Minibinder variants against an (R)-specific enoyl-CoA hydratase

The surface covered by this 90-residue minibinder lay on an (R)-specific enoyl-CoA hydratase from Pseudomonadota. It ran from a helix and its adjoining loop, across further loops bearing arginine and lysine, to a group of strands. All structures and effects described here were computed, not measured, and each effect reflects how a prediction model rated the interface.

Target sequence: MTIFSNFTYEELTIGQTASMTRQVTADDVKAFALVTHDYNPAHLDNEYAEQSQFKGVIAHGMWTAGLLSALIGTKFPGLGTIYLNQSLSFRRPVHIDDTLTATLTVKSKDDSKKWVVLDCQVTNQEGKAVVTGEAQVIPPTEKTSREAVKLDDFTLRQTFTE

Starting binder sequence: LEFQLAIVMRQREILAGKREIVYDKIDVANNEIEKLEQAGDKSKAAVKRLKDAKETLAALEEEQGSLLMQGEALDPKHMKLRAQIKAANQ

Predicted complex (target, then binder):
């Protein structure tokens, strides 16, 4: 049973961190391609990607950045957080089977607006940065928790955007 | 064809090595900027050091882009030579 919760503006302190770790799978990259229609062969075509300078398929940069959004929305600050803006720099390619750690750190708080700036990093299994950036968010004002929704199975079908 | 492919592959290896060096330098520059911003020191020396670190990062990002462009330019050459060698061996 997975329960989501949050940290309020008042609970957050400068320097406070949170992280999550997951492995990149071929299914993750395929699902992202199906949902976004980003079918670039760099992400999906082993023969094409193997011959490229990256020497294999790479995850979409935006899939990797999505780990930051998941962490912000479900853990830190979590439920009730409003996402105002995000800067991103894509530092290194991400390959299938890489283990990625997304880390957020409270960089500053604006007491007049109740806004927080989060330092954002995603690092690989060697500790090397693959994505860096900043997020500006409005943390929640009240503690809440909620059980994760169970999703039904469904099928995605490939279509091409004209 | 084999000699031409060997040249391209050596060029790709050299570029990959240069990219790794630039990746590491960018990590160092980012860490420097993070430390300086977190310290919040507003002295003239600290402000200059932060400005210099940001300029270093920008130059490294430009170098990274140039190296990636050079790699992208080599990909079609590599793919073409591979295809030509495959056809010649049939």

At the start, the binder's helix 1 stretched from target Q51, S52 and Q53, past R91, R92 and K128, to K107 and D119 on the strands. Helix 2 ran back from target R91 to F54, Q51 and Y48. Each design below was made by mutating the parent, meaning the best binder up to that point, and was compared with it.

Design 1. With Y23F and D75P in the binder, the complex was predicted to form about as readily as with the parent. In the parent, Y23 on helix 1 rested against target R92 and P93, while D75 on helix 2 touched target S52 and hydrogen-bonded to the backbone of Q53. The mutations removed a hydroxyl and put proline, which tends to disrupt helices, in place of an acid. The variant could not be placed reliably on the target, so its contacts could not explain the result. The starting binder remained the parent.

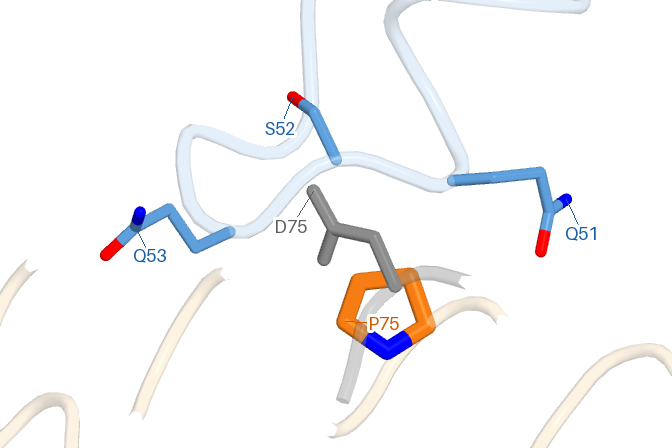
D75P is shown with target Q51, S52 and Q53, with the old side chain in gray, the new one in orange and target residues in blue. The close-ups each come from a single predicted structure, whose polar contacts are dashed; the text follows the consensus of the predictions, so the two can differ.

Design 2. With the parent as the baseline, D75H raised predicted affinity for the target. The aspartate had contacted target S52 and the backbone of Q53. Histidine instead lay against Y48, Q51 and S52 and hydrogen-bonded to the backbone of Y48. Binder R12 also gained a hydrogen bond to the backbone of target E50 and contact with Q53 and K55. A ring probably suited this junction of target helix and loop because it covered more surface than a small, charged side chain. D75H was carried forward.

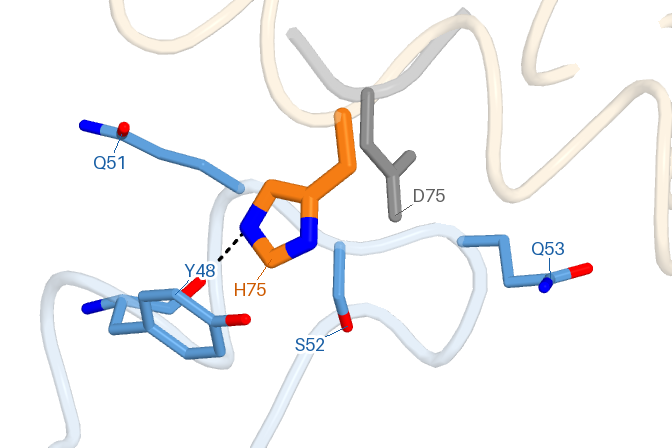
D75H is shown with target Y48, Q51, S52 and Q53.

Design 3. In the variant with Y23E and R82S, modeled binding was about as strong as in the parent. Binder Y23 had lain across target R91, R92 and P93, with a backbone hydrogen bond to R92. Glutamate kept contact only with R92 but formed a salt bridge to it. On helix 2, serine scarcely reached target Q51, against which R82 had rested. The new charge pairing may have offset the lost packing, though neither mutation was tested alone. Neither was kept.

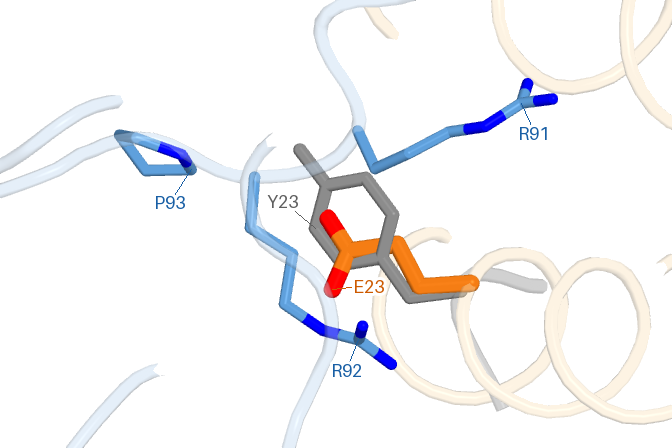
Y23E is shown with target R91, R92 and P93.

Design 4. By the model's reckoning, the E34V variant was about as good a binder as the parent. E34 on helix 1 had held a negative charge near target D119, and valine replaced that pairing with uncharged contact. Binder N31 gained a hydrogen bond to target Q121. However, binder R12 lost its contacts with target E50 and K55, and binder Y23 came away from target P93. These losses may have canceled any relief from repulsion. The parent was unchanged.

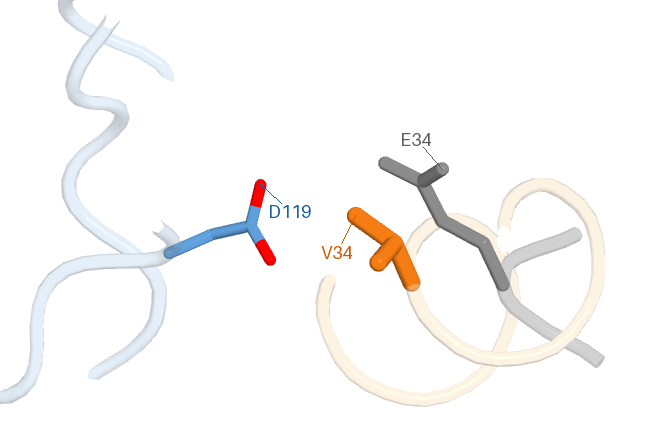
E34V is shown with target D119.

Design 5. When E72R and M79R were modeled together, the complex was greatly destabilized. On the parent's helix 2, E72 hydrogen-bonded to target Q53, and M79 nestled against target Y48 and Q51. The variant had no dependable bound arrangement. Long, positively charged side chains may have fitted poorly against these uncharged target residues, but the loss could not be assigned to either mutation. Both were dropped.

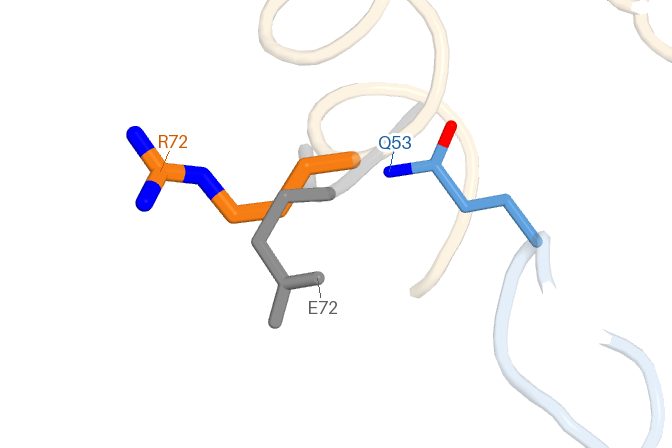
E72R is shown with target Q53.

Design 6. With H78Y and R82S on helix 2, the complex was expected to form less readily. Tyrosine still touched target Q51 but lacked the histidine's hydrogen bond to its backbone, and serine made no lasting contact where R82 had met Q51. Binder R12 traded hydrogen bonds to the backbone of target E50 and S52 for one to the backbone of Q51, and drew away from Q53. R82S had caused no net loss alongside Y23E, which cast suspicion on H78Y without isolating it. The parent was retained.

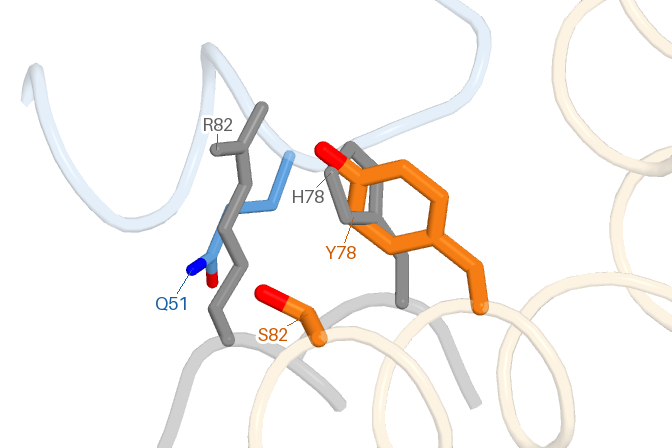
H78Y and R82S are shown with target Q51.

Design 7. Relative to the parent, E72Q lowered computed affinity. The glutamate on helix 2 had hydrogen-bonded to target Q53, whereas glutamine only grazed it. Because the two side chains are nearly the same size, the likely difference was that a charged carboxylate accepted a hydrogen bond from the target's amide better than a neutral group did. The binder kept E72.

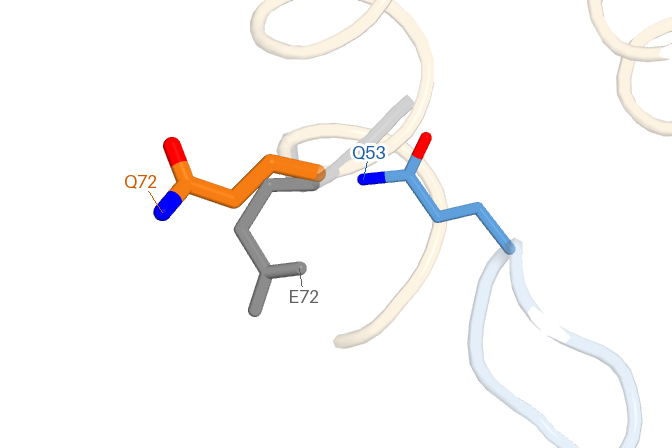
E72Q is shown with target Q53.

Design 8. In the variant with D24E and G71R, predicted binding was far weaker than in the parent. D24 on helix 1 had formed salt bridges with target R92 and K128, and G71 on helix 2 had lightly touched target Q53. The model could not settle on a placement for the variant. A longer acid might have upset the salt bridges, or arginine might have crowded the space left by glycine, but the design did not separate these possibilities. Neither mutation was carried forward.

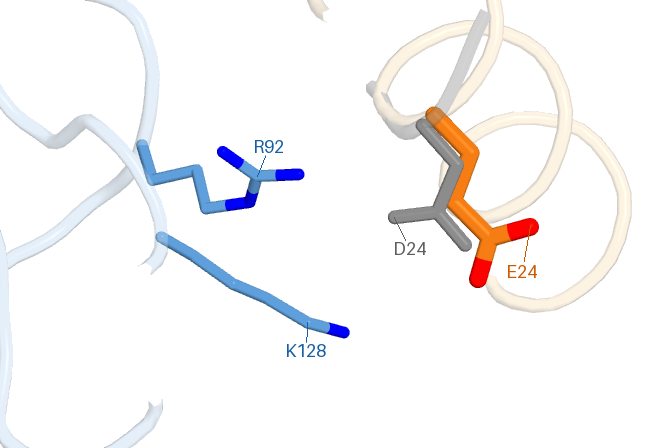
D24E is shown with target R92 and K128, with the variant superimposed on the parent's pose.

Design 9. The model judged the L67Q variant a weaker binder than the parent. Leucine and glutamine at this helix 2 position both made only marginal contact with target Q53, so direct contacts did not explain the result. Elsewhere, binder Y23 lost its packing against target R91. Leucine may have helped hold the binder's helices in position in a way that a polar residue could not. L67 stayed.

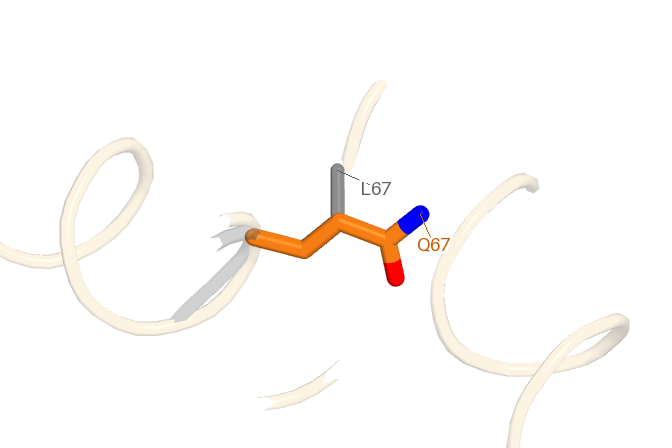
L67Q is shown with no target residue near enough to be drawn.

Design 10. When R19Y and H75L were modeled, the complex was strongly destabilized. R19 on helix 1 had lain along target Q53, hydrogen-bonding to its backbone and side chain, while H75 on helix 2 had engaged target Y48, Q51 and S52. No trustworthy pose emerged for the variant. Leucine lacks histidine's flat ring and polar atoms, and tyrosine is more rigid than arginine, so either or both could have spoiled the fit. Both were discarded.

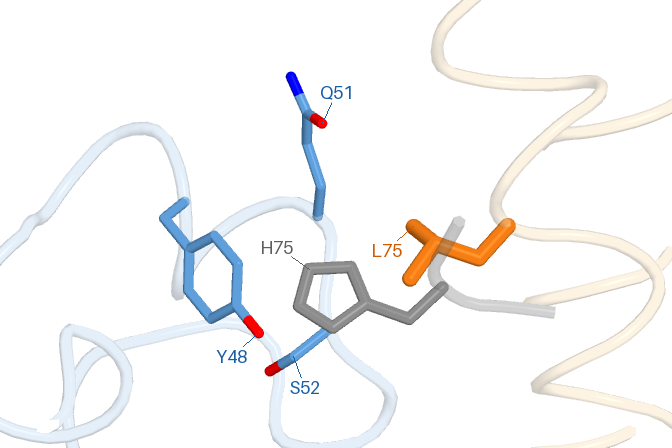
H75L is shown with target Y48, Q51 and S52.

Design 11. With E13D and Q38I on helix 1, the complex was predicted to form more readily. The shorter acid at position 13 preserved the salt bridge to target K55. Q38 had made no consistent contact, whereas isoleucine settled against T105 and K107 on the target's strand. Binder E34 came into contact with target D119, although binder R12 neared the like charge of target K55 and binder Y23 lost its backbone hydrogen bond to target R92. Added nonpolar packing was a plausible source of the gain, but neither mutation was isolated. Both were carried forward.

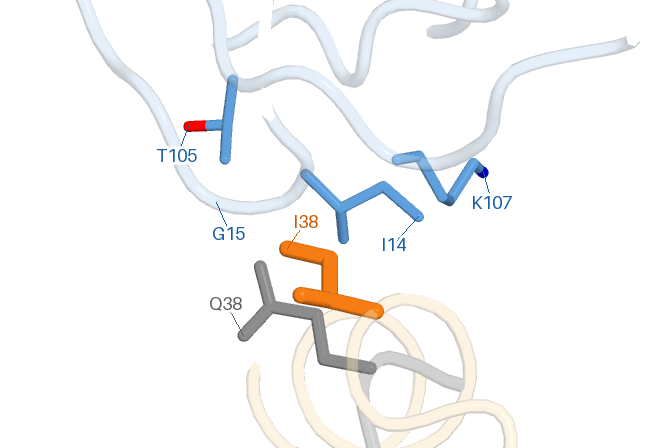
Q38I is shown with target I14, G15, T105 and K107, with the old binder superimposed on the new pose.

Design 12. With this parent as the baseline, E34V raised predicted affinity. Valine kept the glutamate's contact with target D119 while removing the like-charge pairing, and the only loss elsewhere was the packing of binder R19 against target Q53. The same mutation had made little difference in design 4, before E13D and Q38I were present. Those mutations may have seated this part of helix 1 closer to the strands, making a negative charge there more costly. E34V joined the parent.

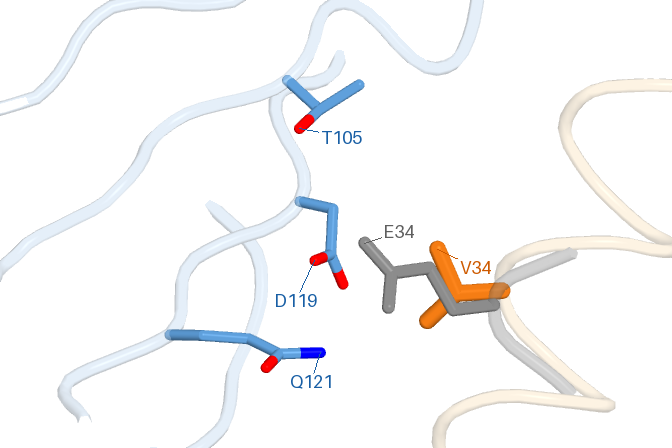
E34V is shown with target T105, D119 and Q121.

Design 13. In the D13I variant, computed binding was weaker than in the parent. The aspartate on helix 1 had formed a salt bridge with target K55, which isoleucine merely brushed. Binder R12 withdrew from target Q53 and K55, losing packing along with an unfavorable charge pairing, and binder Q64 gained a hydrogen bond to the backbone of target R91. Since both glutamate and aspartate had paired with K55, negative charge appeared to be the useful feature at position 13. D13 was retained.

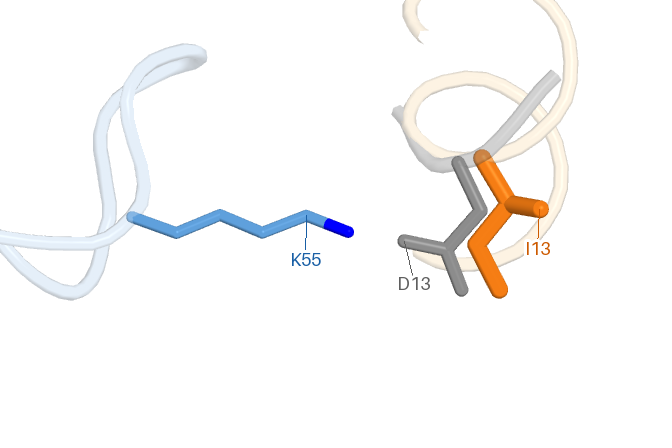
D13I is shown with target K55.

Design 14. By the model's estimate, the variant with N30D and H75F bound about as well as the parent. On helix 1, position 30 exchanged contact with target T132 for a salt bridge to R91. On helix 2, phenylalanine covered target Y48, Q51 and S52 as histidine had, but without the hydrogen bond. Binder R19 and E20 gained packing against target Q53 and R92, respectively, and binder Y23 hydrogen-bonded to the backbone of target R91. A ring may have been enough at position 75, or the gains may have masked a loss. The parent was unchanged.

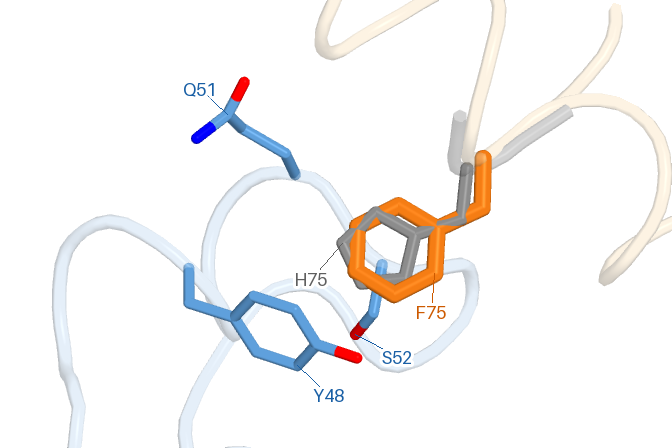
H75F is shown with target Y48, Q51 and S52.

Design 15. When R19L was modeled, the stability of the complex was essentially unaffected. Leucine at this helix 1 position gave up the arginine's hydrogen bonds to target Q53 and hardly reached that residue, while binder Y23 gained a hydrogen bond to the backbone of target R91. The arginine's bonds may have contributed little, or the new one may have compensated. The mutation was not kept.

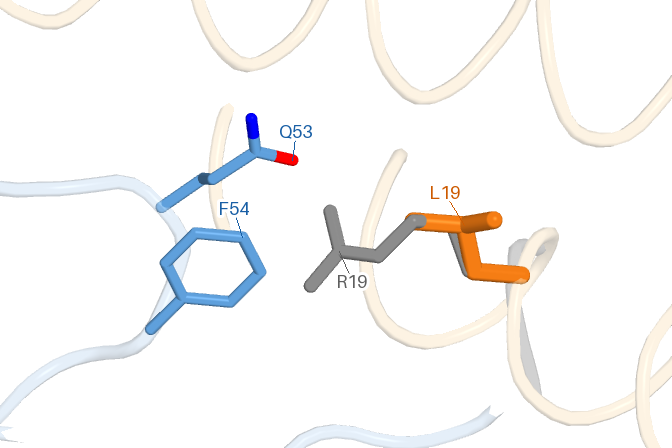
R19L is shown with target Q53 and F54.

The best binder overall was design 12, which carried E13D, E34V, Q38I and D75H. It was predicted to bind far better than the starting binder, and its interface was modeled with confidence.

Final binder sequence: LEFQLAIVMRQRDILAGKREIVYDKIDVANNEIVKLEIAGDKSKAAVKRLKDAKETLAALEEEQGSLLMQGEALHPKHMKLRAQIKAANQ

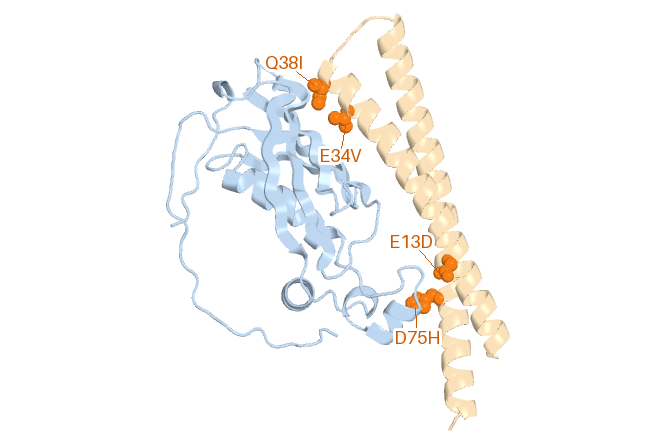
The whole final complex is shown with the target in pale blue, the binder in pale orange and the side chains that differ from the start as orange spheres.

At the target's helix and loop from Y48 to K55, the predictions favored a ring at binder position 75, where histidine outperformed aspartate and phenylalanine was tolerated alongside N30D. They also favored acids at binder positions 13 and 72, facing target K55 and Q53, and leucine over glutamine at position 67. Binder R12, L68, H78 and M79 contacted this region in the best design, though none was tested alone, while the hydrogen bonds of R19 appeared dispensable.

Across target R91, R92 and K128, the favored design placed the acids E20, D24, D27 and E61, with packing from Y23 and I26. On the strands, the predictions favored branched nonpolar side chains: binder I38 against target K107, introduced together with D13, and, in that background, V34 against target D119. They disfavored an acid beside D119 in that same background and the neutral replacements tried at positions 13 and 72. The pairs E72R with M79R, D24E with G71R, and R19Y with H75L carried the heaviest predicted penalties, and H78Y with R82S a smaller one.